# Mutating a minibinder against a Streptomyces Ig domain

The binder covered a patch of β-strands and adjoining loops on the target, a bacterial Ig domain-containing protein from Streptomyces. Hydrophobic side chains lay there beside basic and polar ones.

Target sequence: MKSTLTHLKHLSALSGAAATLVVLTTVPAAATPTSTPYVPRPALTAQASASSVRISEEFRISGESHDMPAGTPVTLQQRQGARWVPLPASVNTTPQGTYKMRVVLGLEGRNALRVAGGEAVSPVVHVTVRP

Starting binder, 94 residues: DDDDYKFYFNVSFTVDGNEYFLKVRAEFDDDGLNFTVKAKLNQPGGKEKLRLVSGYVKFDPDDNLLRAVFQFELDDGETLIVVLIYKLDDDDDD

Predicted starting complex, target first:
């Protein structure tokens, strides 16, 4: 018996560029619209282990994250003039929502530091580097 | 500037009572910025090096400042961030 199901053949052997492959998840990806009146926002805290260190002496910056996934990268920022410069240095938050980094600064003076992650920035932390 | 230039500097620092020697070489050429960085234990026979995770070097000609940021991973998995600022001496004035 001869098979004449040509539409099944065309489906399994797509011919050319007219075929559009759409990989569509049927699960809505945007389930959390920003128009919700009360949504807790991501937040970060920050604290330094010391407010003053000698040059080349390490100190620690640590804190907690709120309303962000575990493993969220937290990036150190330094104020340089009038701008906040993201440093290419990050740590990931733990499953408990905490983070810690050790820092060595090589220039004397007062430093304003903060951390950023998940749309949040921390309060400013000041550390003075002395000779 | 359009010409090649090179920056070499050495710094020591202390983490957990261990002194490390940081050696930085940064070269700007036709392909942009190339740099190498090594941080190793400053002890006789010491071979341990900190693992570099990321690095950044930028020269600011307005202030004659070379800025460098290095992220290292320590043996315990903690992150060390080293921020260096080096001011070049001779570019104030003729």
């Amino acid at each position: 018996m001869k098979s004449t199901l040509t539409h099944l053949k065309h489906l399994s052997a797509l011919s050319g560029a007219a075929a559009t492959l759409v990989v569509l998840t049927t699960v809505p990806a945007a389930a959390t619209p920003t128009s919700t009146p009360y949504v807790p926002r991501p937040a970060l805290t920050a604290q330094a282990s010391a407010s003053s260190v000698r040059i080349s002496e390490e100190f620690r910056i640590s804190g907690e994250s709120h309303d962000m996934p575990a493993g969220t990268p937290v990036t150190l920022q330094q104020r340089q003039g009038a701008r906040w410069v993201p440093l290419p240095a990050s740590v990931n938050t733990t499953p408990q929502g905490t983070y810690k980094m050790r820092v060595v600064l090589g220039l004397e003076g007062r430093n304003a530091l903060r951390v950023a992650g998940g749309e949040a920035v921390s309060p400013v932390v000041h550390v003075t580097v002395r000779p | 500037d359009d010409d090649d230039y090179k920056f070499y500097f050495n710094v020591s620092f202390t983490v957990d009572g261990n002194e490390y020697f940081l050696k930085v070489r940064a070269e700007f050429d036709d392909d942009g910025l190339n740099f190498t960085v090594k941080a190793k234990l400053n002890q006789p026979g010491g071979k341990e090096k900190l693992r570099l995770v990321s690095g950044y070097v930028k020269f600011d000609p307005d202030d004659n400042l070379l800025r460098a940021v290095f992220q290292f991973e320590l043996d315990d998995g903690e992150t060390l961030i080293v921020v260096l600022i080096y001011k070049l001496d001779d570019d104030d004035d003729d």

Binder strand 6 paired with the target backbone at R102, V104 and G106. Strand 5 lay across target L87 to S90, and strand 1 reached target S56. All structures and outcomes described here were computed, not measured. Mutations always refer to the binder, and each mutant was compared with the current lead, initially the starting design.

## 1. V15T/Q71Y

V15, in strand 1, grazed target E58 and R102. Q71, in strand 5, rested against target A89 and hydrogen-bonded to the S90 backbone. Predicted binding was severely impaired, and no reliable pose emerged. Tyrosine may have been too bulky there, although V15T could also have contributed.

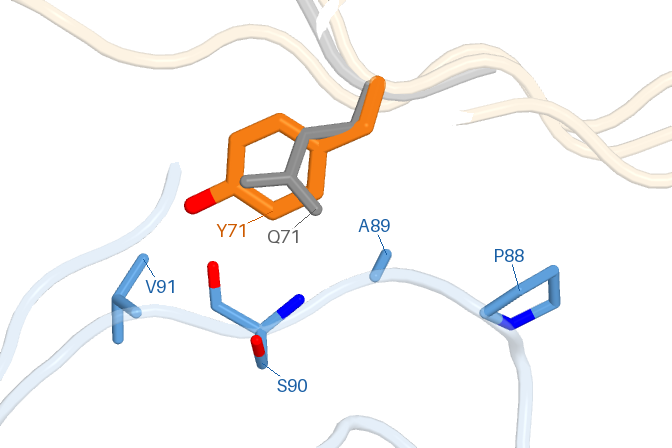
Q71Y on the earlier pose near target P88, A89, S90 and V91, with the old side chain gray, the new one orange and target residues blue. The close-ups each come from a single predicted structure, whose polar contacts are dashed; the text counts only contacts that most of the models share.

## 2. Q71V/L80I

Q71 was replaced together with L80, a strand 6 residue touching target R102. Swapped into the current lead, the pair weakened modelled binding. V71 kept the contact with target A89 but could not hydrogen-bond to S90. Binder I80 and I81 gained contacts with target V104 and V103, respectively, while binder T79 lost target V91 and its backbone pairing with R102. The added packing apparently did not repay these losses.

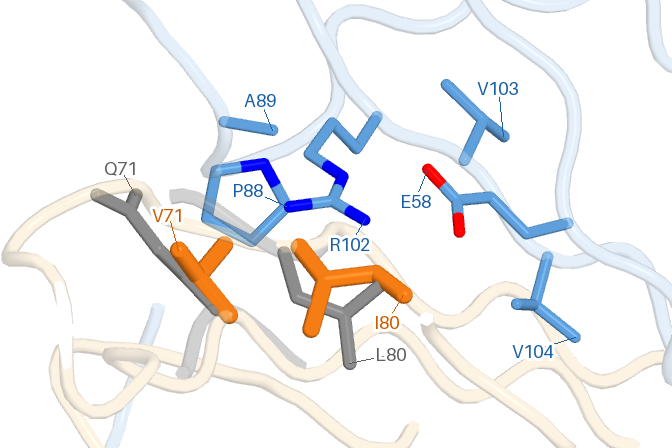
L80I and Q71V with target E58, P88, A89 and R102 to V104.

## 3. Y8S

Y8, in strand 1, had no steady target contact. In the model, serine appeared to leave binding essentially unaffected. The pose shifted and S8 formed a backbone hydrogen bond with target T6, which seemingly added little.

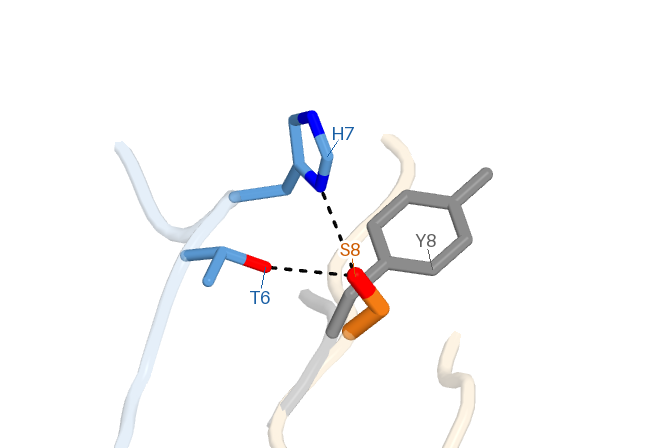
Y8S with target T6 and H7.

## 4. Q71L/E78N

Q71 bonded to the target S90 backbone, and E78, in strand 6, formed salt bridges with target K100 and R102. The mutant was predicted to perform far worse than the current lead and could not be placed with confidence. Leucine lacks glutamine's amide and asparagine lacks glutamate's charge, so either loss could have mattered.

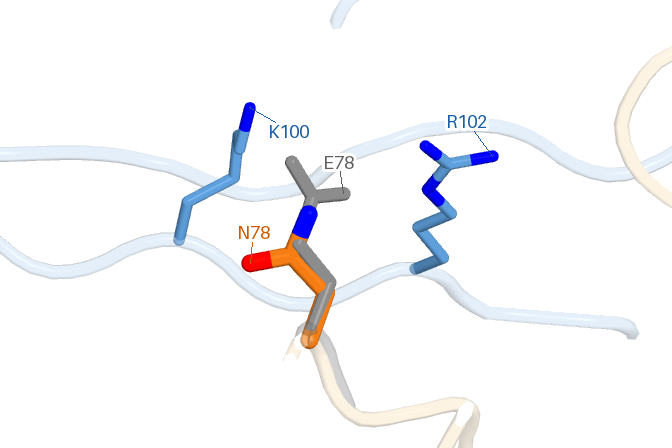
E78N on the earlier pose, with target K100 and R102.

## 5. F35V

F35, in strand 3, made no lasting contact with the target. Judged against the current lead, the mutant's predicted hold was firmer, and F35V was carried forward. Valine made no such contact either, so the benefit was probably indirect, perhaps through altered packing within the binder that shifted the pose.

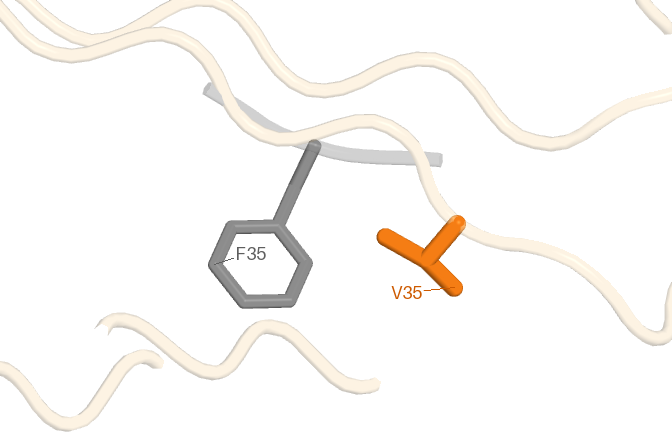
F35V, with no target residue close enough to draw.

## 6. S12A/L74I

The backbone of S12, in strand 1, hydrogen-bonded to target S56, and L74, in strand 5, lay against target R102. Computed binding was impaired. Both interactions survived in a shifted pose, leaving the decline unexplained.

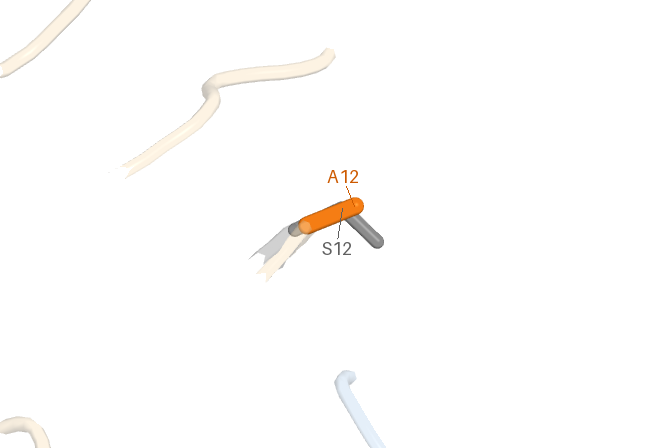
S12A, with no target residue within drawing range.

## 7. F13L/Q71Y

F13, in strand 1, sat against target S56 and V104, while Q71 in this lead touched target A89. Introduced together, the mutations sharply reduced predicted binding. No dependable pose remained, as with the earlier Q71Y mutant. This cast suspicion on tyrosine, though it was never tested alone.

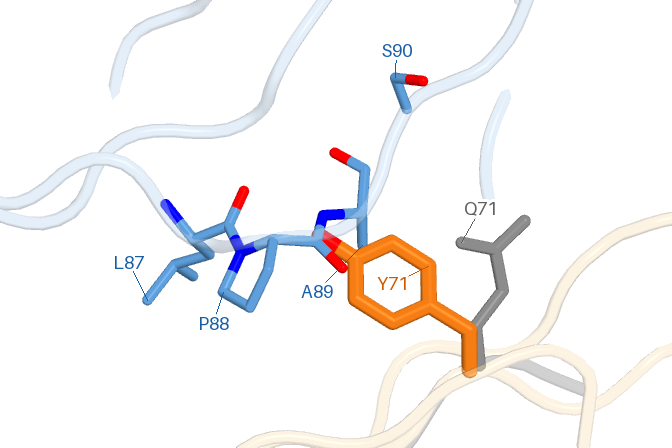
Q71Y on the earlier pose, with target L87 to S90.

## 8. D93L

D93, in the acidic C-terminal tail, had no stable partner on the target. Leucine appeared to leave modelled binding about the same. It found no partner either, and although binder I81 lost touch with target L76 as the pose moved, that loss seemed tolerable.

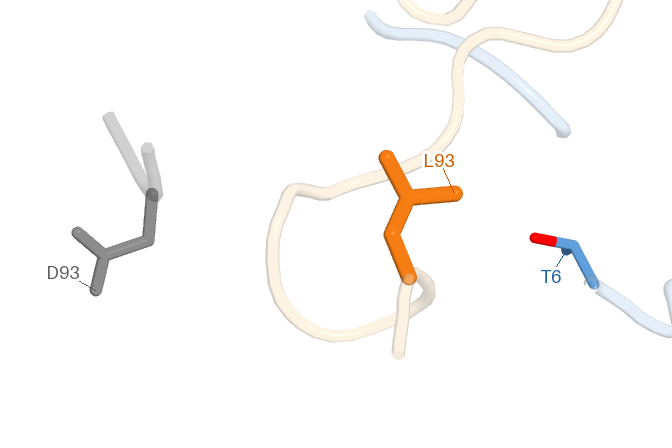
D93L with target T6.

## 9. F13K

F13, the aromatic contact for target S56 and V104, was next mutated alone. The lysine mutant performed far worse than the current lead in the prediction, with no credible pose. A charged, flexible side chain was probably a poor substitute for a ring covering the hydrophobic target V104.

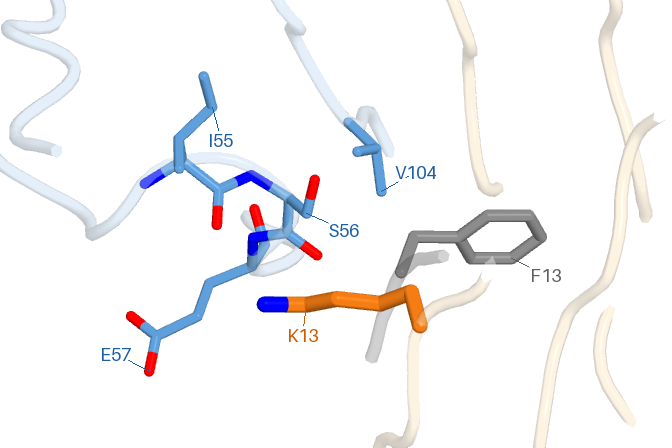
F13K on the earlier pose, with target I55, S56, E57 and V104.

## 10. L80V/V82I

In strand 6, L80 contacted target R102 and V103, and V82 contacted target V104. The mutant's computed hold was looser than the current lead's. I82 still met target V104, but V80 no longer reached target V103, and binder T14 lost its backbone pairing with target S56. New salt bridges from binder D60 and D63 to target R83 apparently could not offset a poorer fit along the strand.

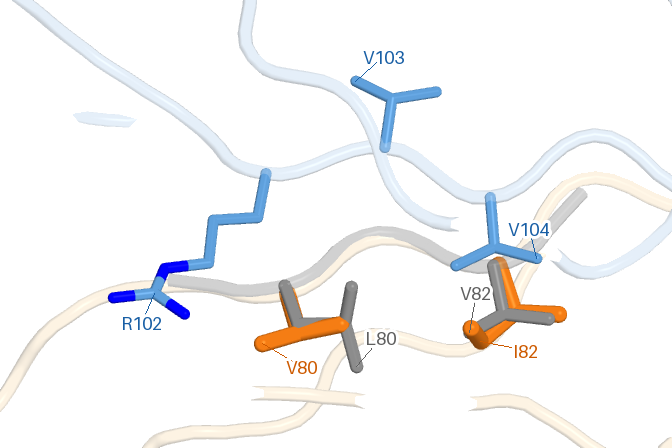
L80V and V82I with target R102, V103 and V104.

## 11. R67H/V83I

R67, in strand 5, leaned on target Q80 and hydrogen-bonded to it. V83, in strand 6, nestled against target L87 and L105 and paired with the backbone of V104 and G106. Predicted binding was greatly impaired. The pose shifted, yet I83 kept those contacts, and H67 kept the hydrogen bond while losing the packing. These small differences did not account for so large a drop.

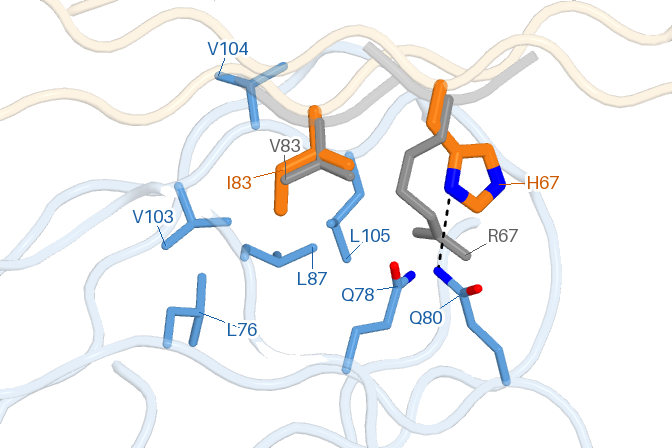
V83I and R67H with target Q78, Q80, L87, V104 and L105.

## 12. K6V/E48I

Neither K6, in strand 1, nor E48, in a loop, engaged the target consistently. Placed in the current lead, the mutations boosted predicted binding, and both were kept. The new residues formed no steady contacts. Their β-branched side chains may have favored the binder's fold, but their effects were not separated.

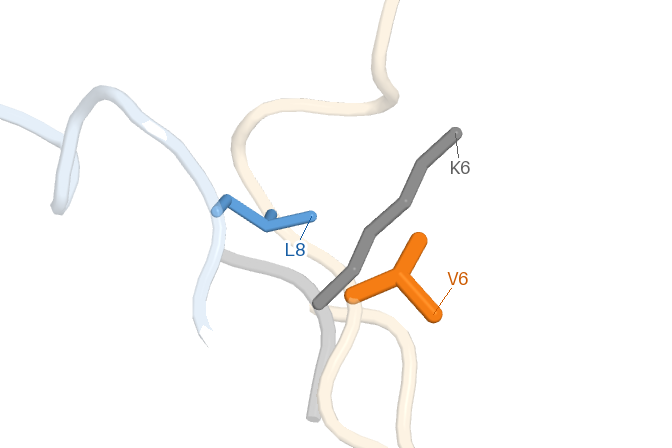
K6V with target L8.

## 13. N10E/F28N

N10, in strand 1, and F28, in strand 2, also lacked persistent target contacts. When modelled, the pair appeared to impair binding. Neither new residue engaged the target, although binder D16 and D76 gained salt bridges to target R60 and R102, respectively. Replacing a phenyl ring with a polar group may have unsettled the binder's own packing.

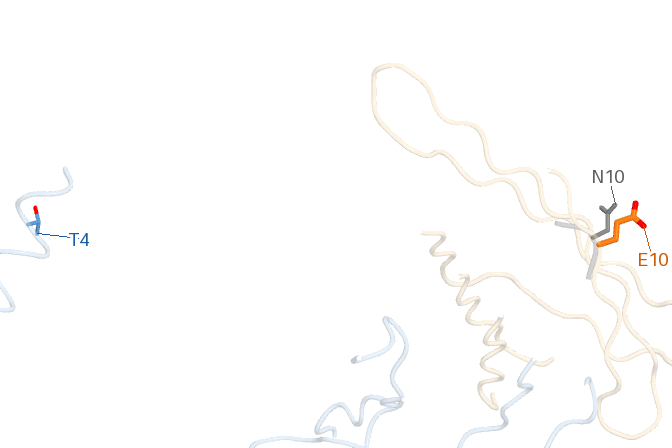
N10E with target T4.

## 14. V53I/D60E

In strand 4, V53 had no regular target contact and D60 formed a salt bridge with target R83. The mutant was predicted to outperform the current lead and replaced it. I53 stayed out of the interface, E60 kept the bridge, and binder R67 gained a hydrogen bond to target Q78. Glutamate's longer reach may have allowed this adjusted pose, though D60E was not isolated.

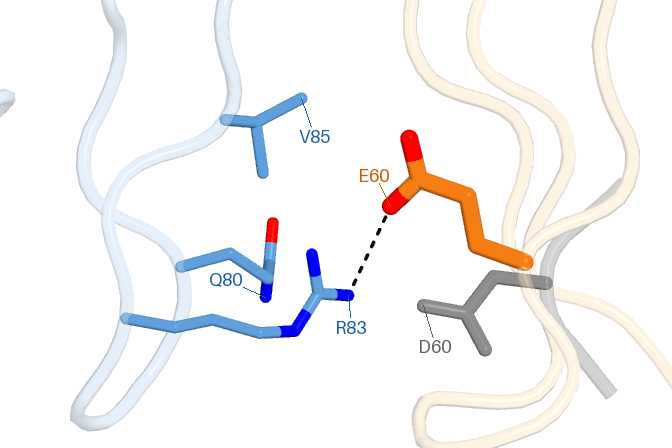
D60E with target Q80, R83 and V85.

## 15. D16Q/R67E

Loop residue D16 formed a salt bridge with target R102, close to the like-charged E58. R67 hydrogen-bonded to target Q78 and Q80, touched V85 and lay near the positive R83. Relative to the current lead, the expected hold was far looser. Q16 touched target R102 without a bridge, and E67 only brushed the target. Binder T14 and V15 gained contacts with target E58, but binder E60, D63 and I85 lost theirs with target R83, Q80 and L107, respectively. The lost interactions probably outweighed any relief of charge repulsion.

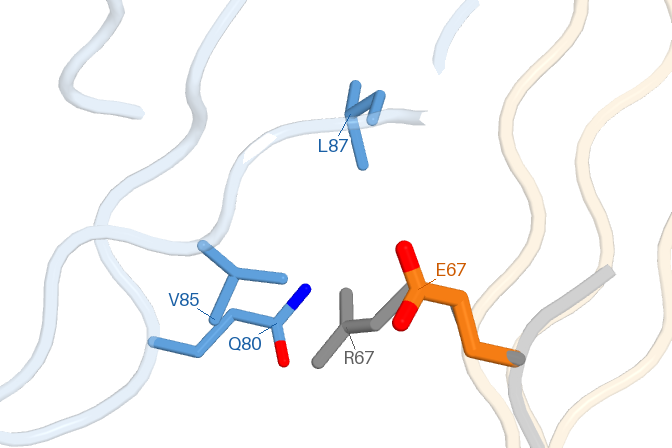
R67E with target Q80, V85 and L87.

## 16. N10E/I53V

N10 and I53 both lacked steady target contacts, and I53V restored the starting residue. Computed binding was essentially unchanged, so the current lead stayed. Neither replacement engaged the target. The result suggested, without proving it, that F28N drove the decline in mutant 13 and D60E the gain in mutant 14.

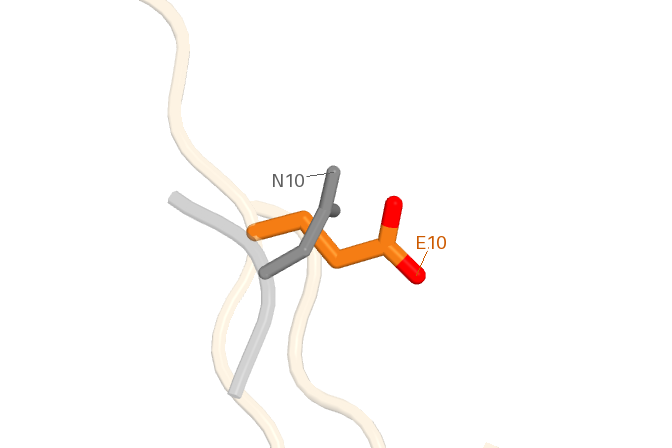
N10E, with no target residue near enough to show.

## 17. Y8S/Y56F

Y8 had no fixed target partner, while Y56, in strand 4, rested on target P88. Substituted into the current lead, the pair did not appreciably alter predicted binding and was not kept. S8 made no steady contact, and F56 still met target P88, suggesting that the ring sufficed without its hydroxyl.

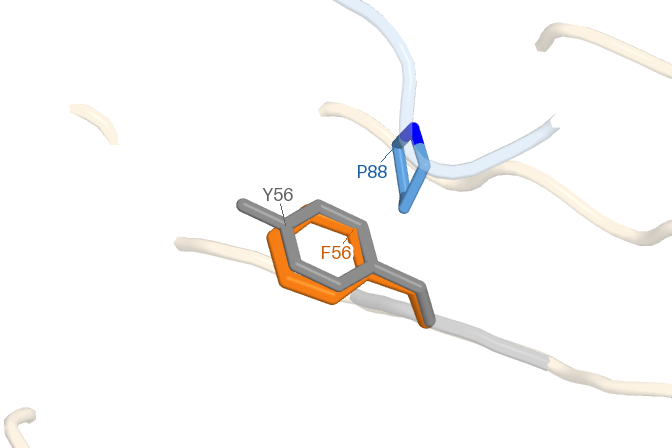
Y56F with target P88.

## What the target wants from a binder

The best design was mutant 14, which carried K6V/F35V/E48I/V53I/D60E. Its predicted binding was far better than that of the start, and its interface was modelled with confidence.

Final binder: DDDDYVFYFNVSFTVDGNEYFLKVRAEFDDDGLNVTVKAKLNQPGGKIKLRLISGYVKFEPDDNLLRAVFQFELDDGETLIVVLIYKLDDDDDD

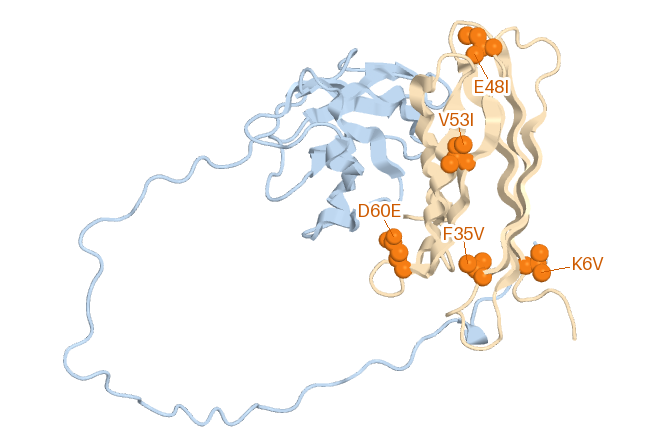
The final complex, with the target pale blue, the binder pale orange and side chains that differ from the start as orange spheres.

The predictions favored a binder strand paired with the target backbone from R102 to G106, carrying aliphatic side chains at binder positions 80 to 83 and 85. Aromatic rings flanked it, with F13 against target V104 and either tyrosine or phenylalanine at 56 against target P88. Acidic residues matched the basic ones, D16 with target R102, E78 with target K100 and R102, and E60 and D63 with target R83. Binder R67 supplied hydrogen bonds to target Q78 and Q80, and binder Q71 to the target S90 backbone.

The predictions argued most directly against lysine at position 13. Every mutant that replaced R67 or Q71, or reshaped L80, V82 or V83, also fared worse, although all were double mutants. The favored designs preserved this central interface, kept an acid at position 60 and otherwise varied residues outside the contact surface.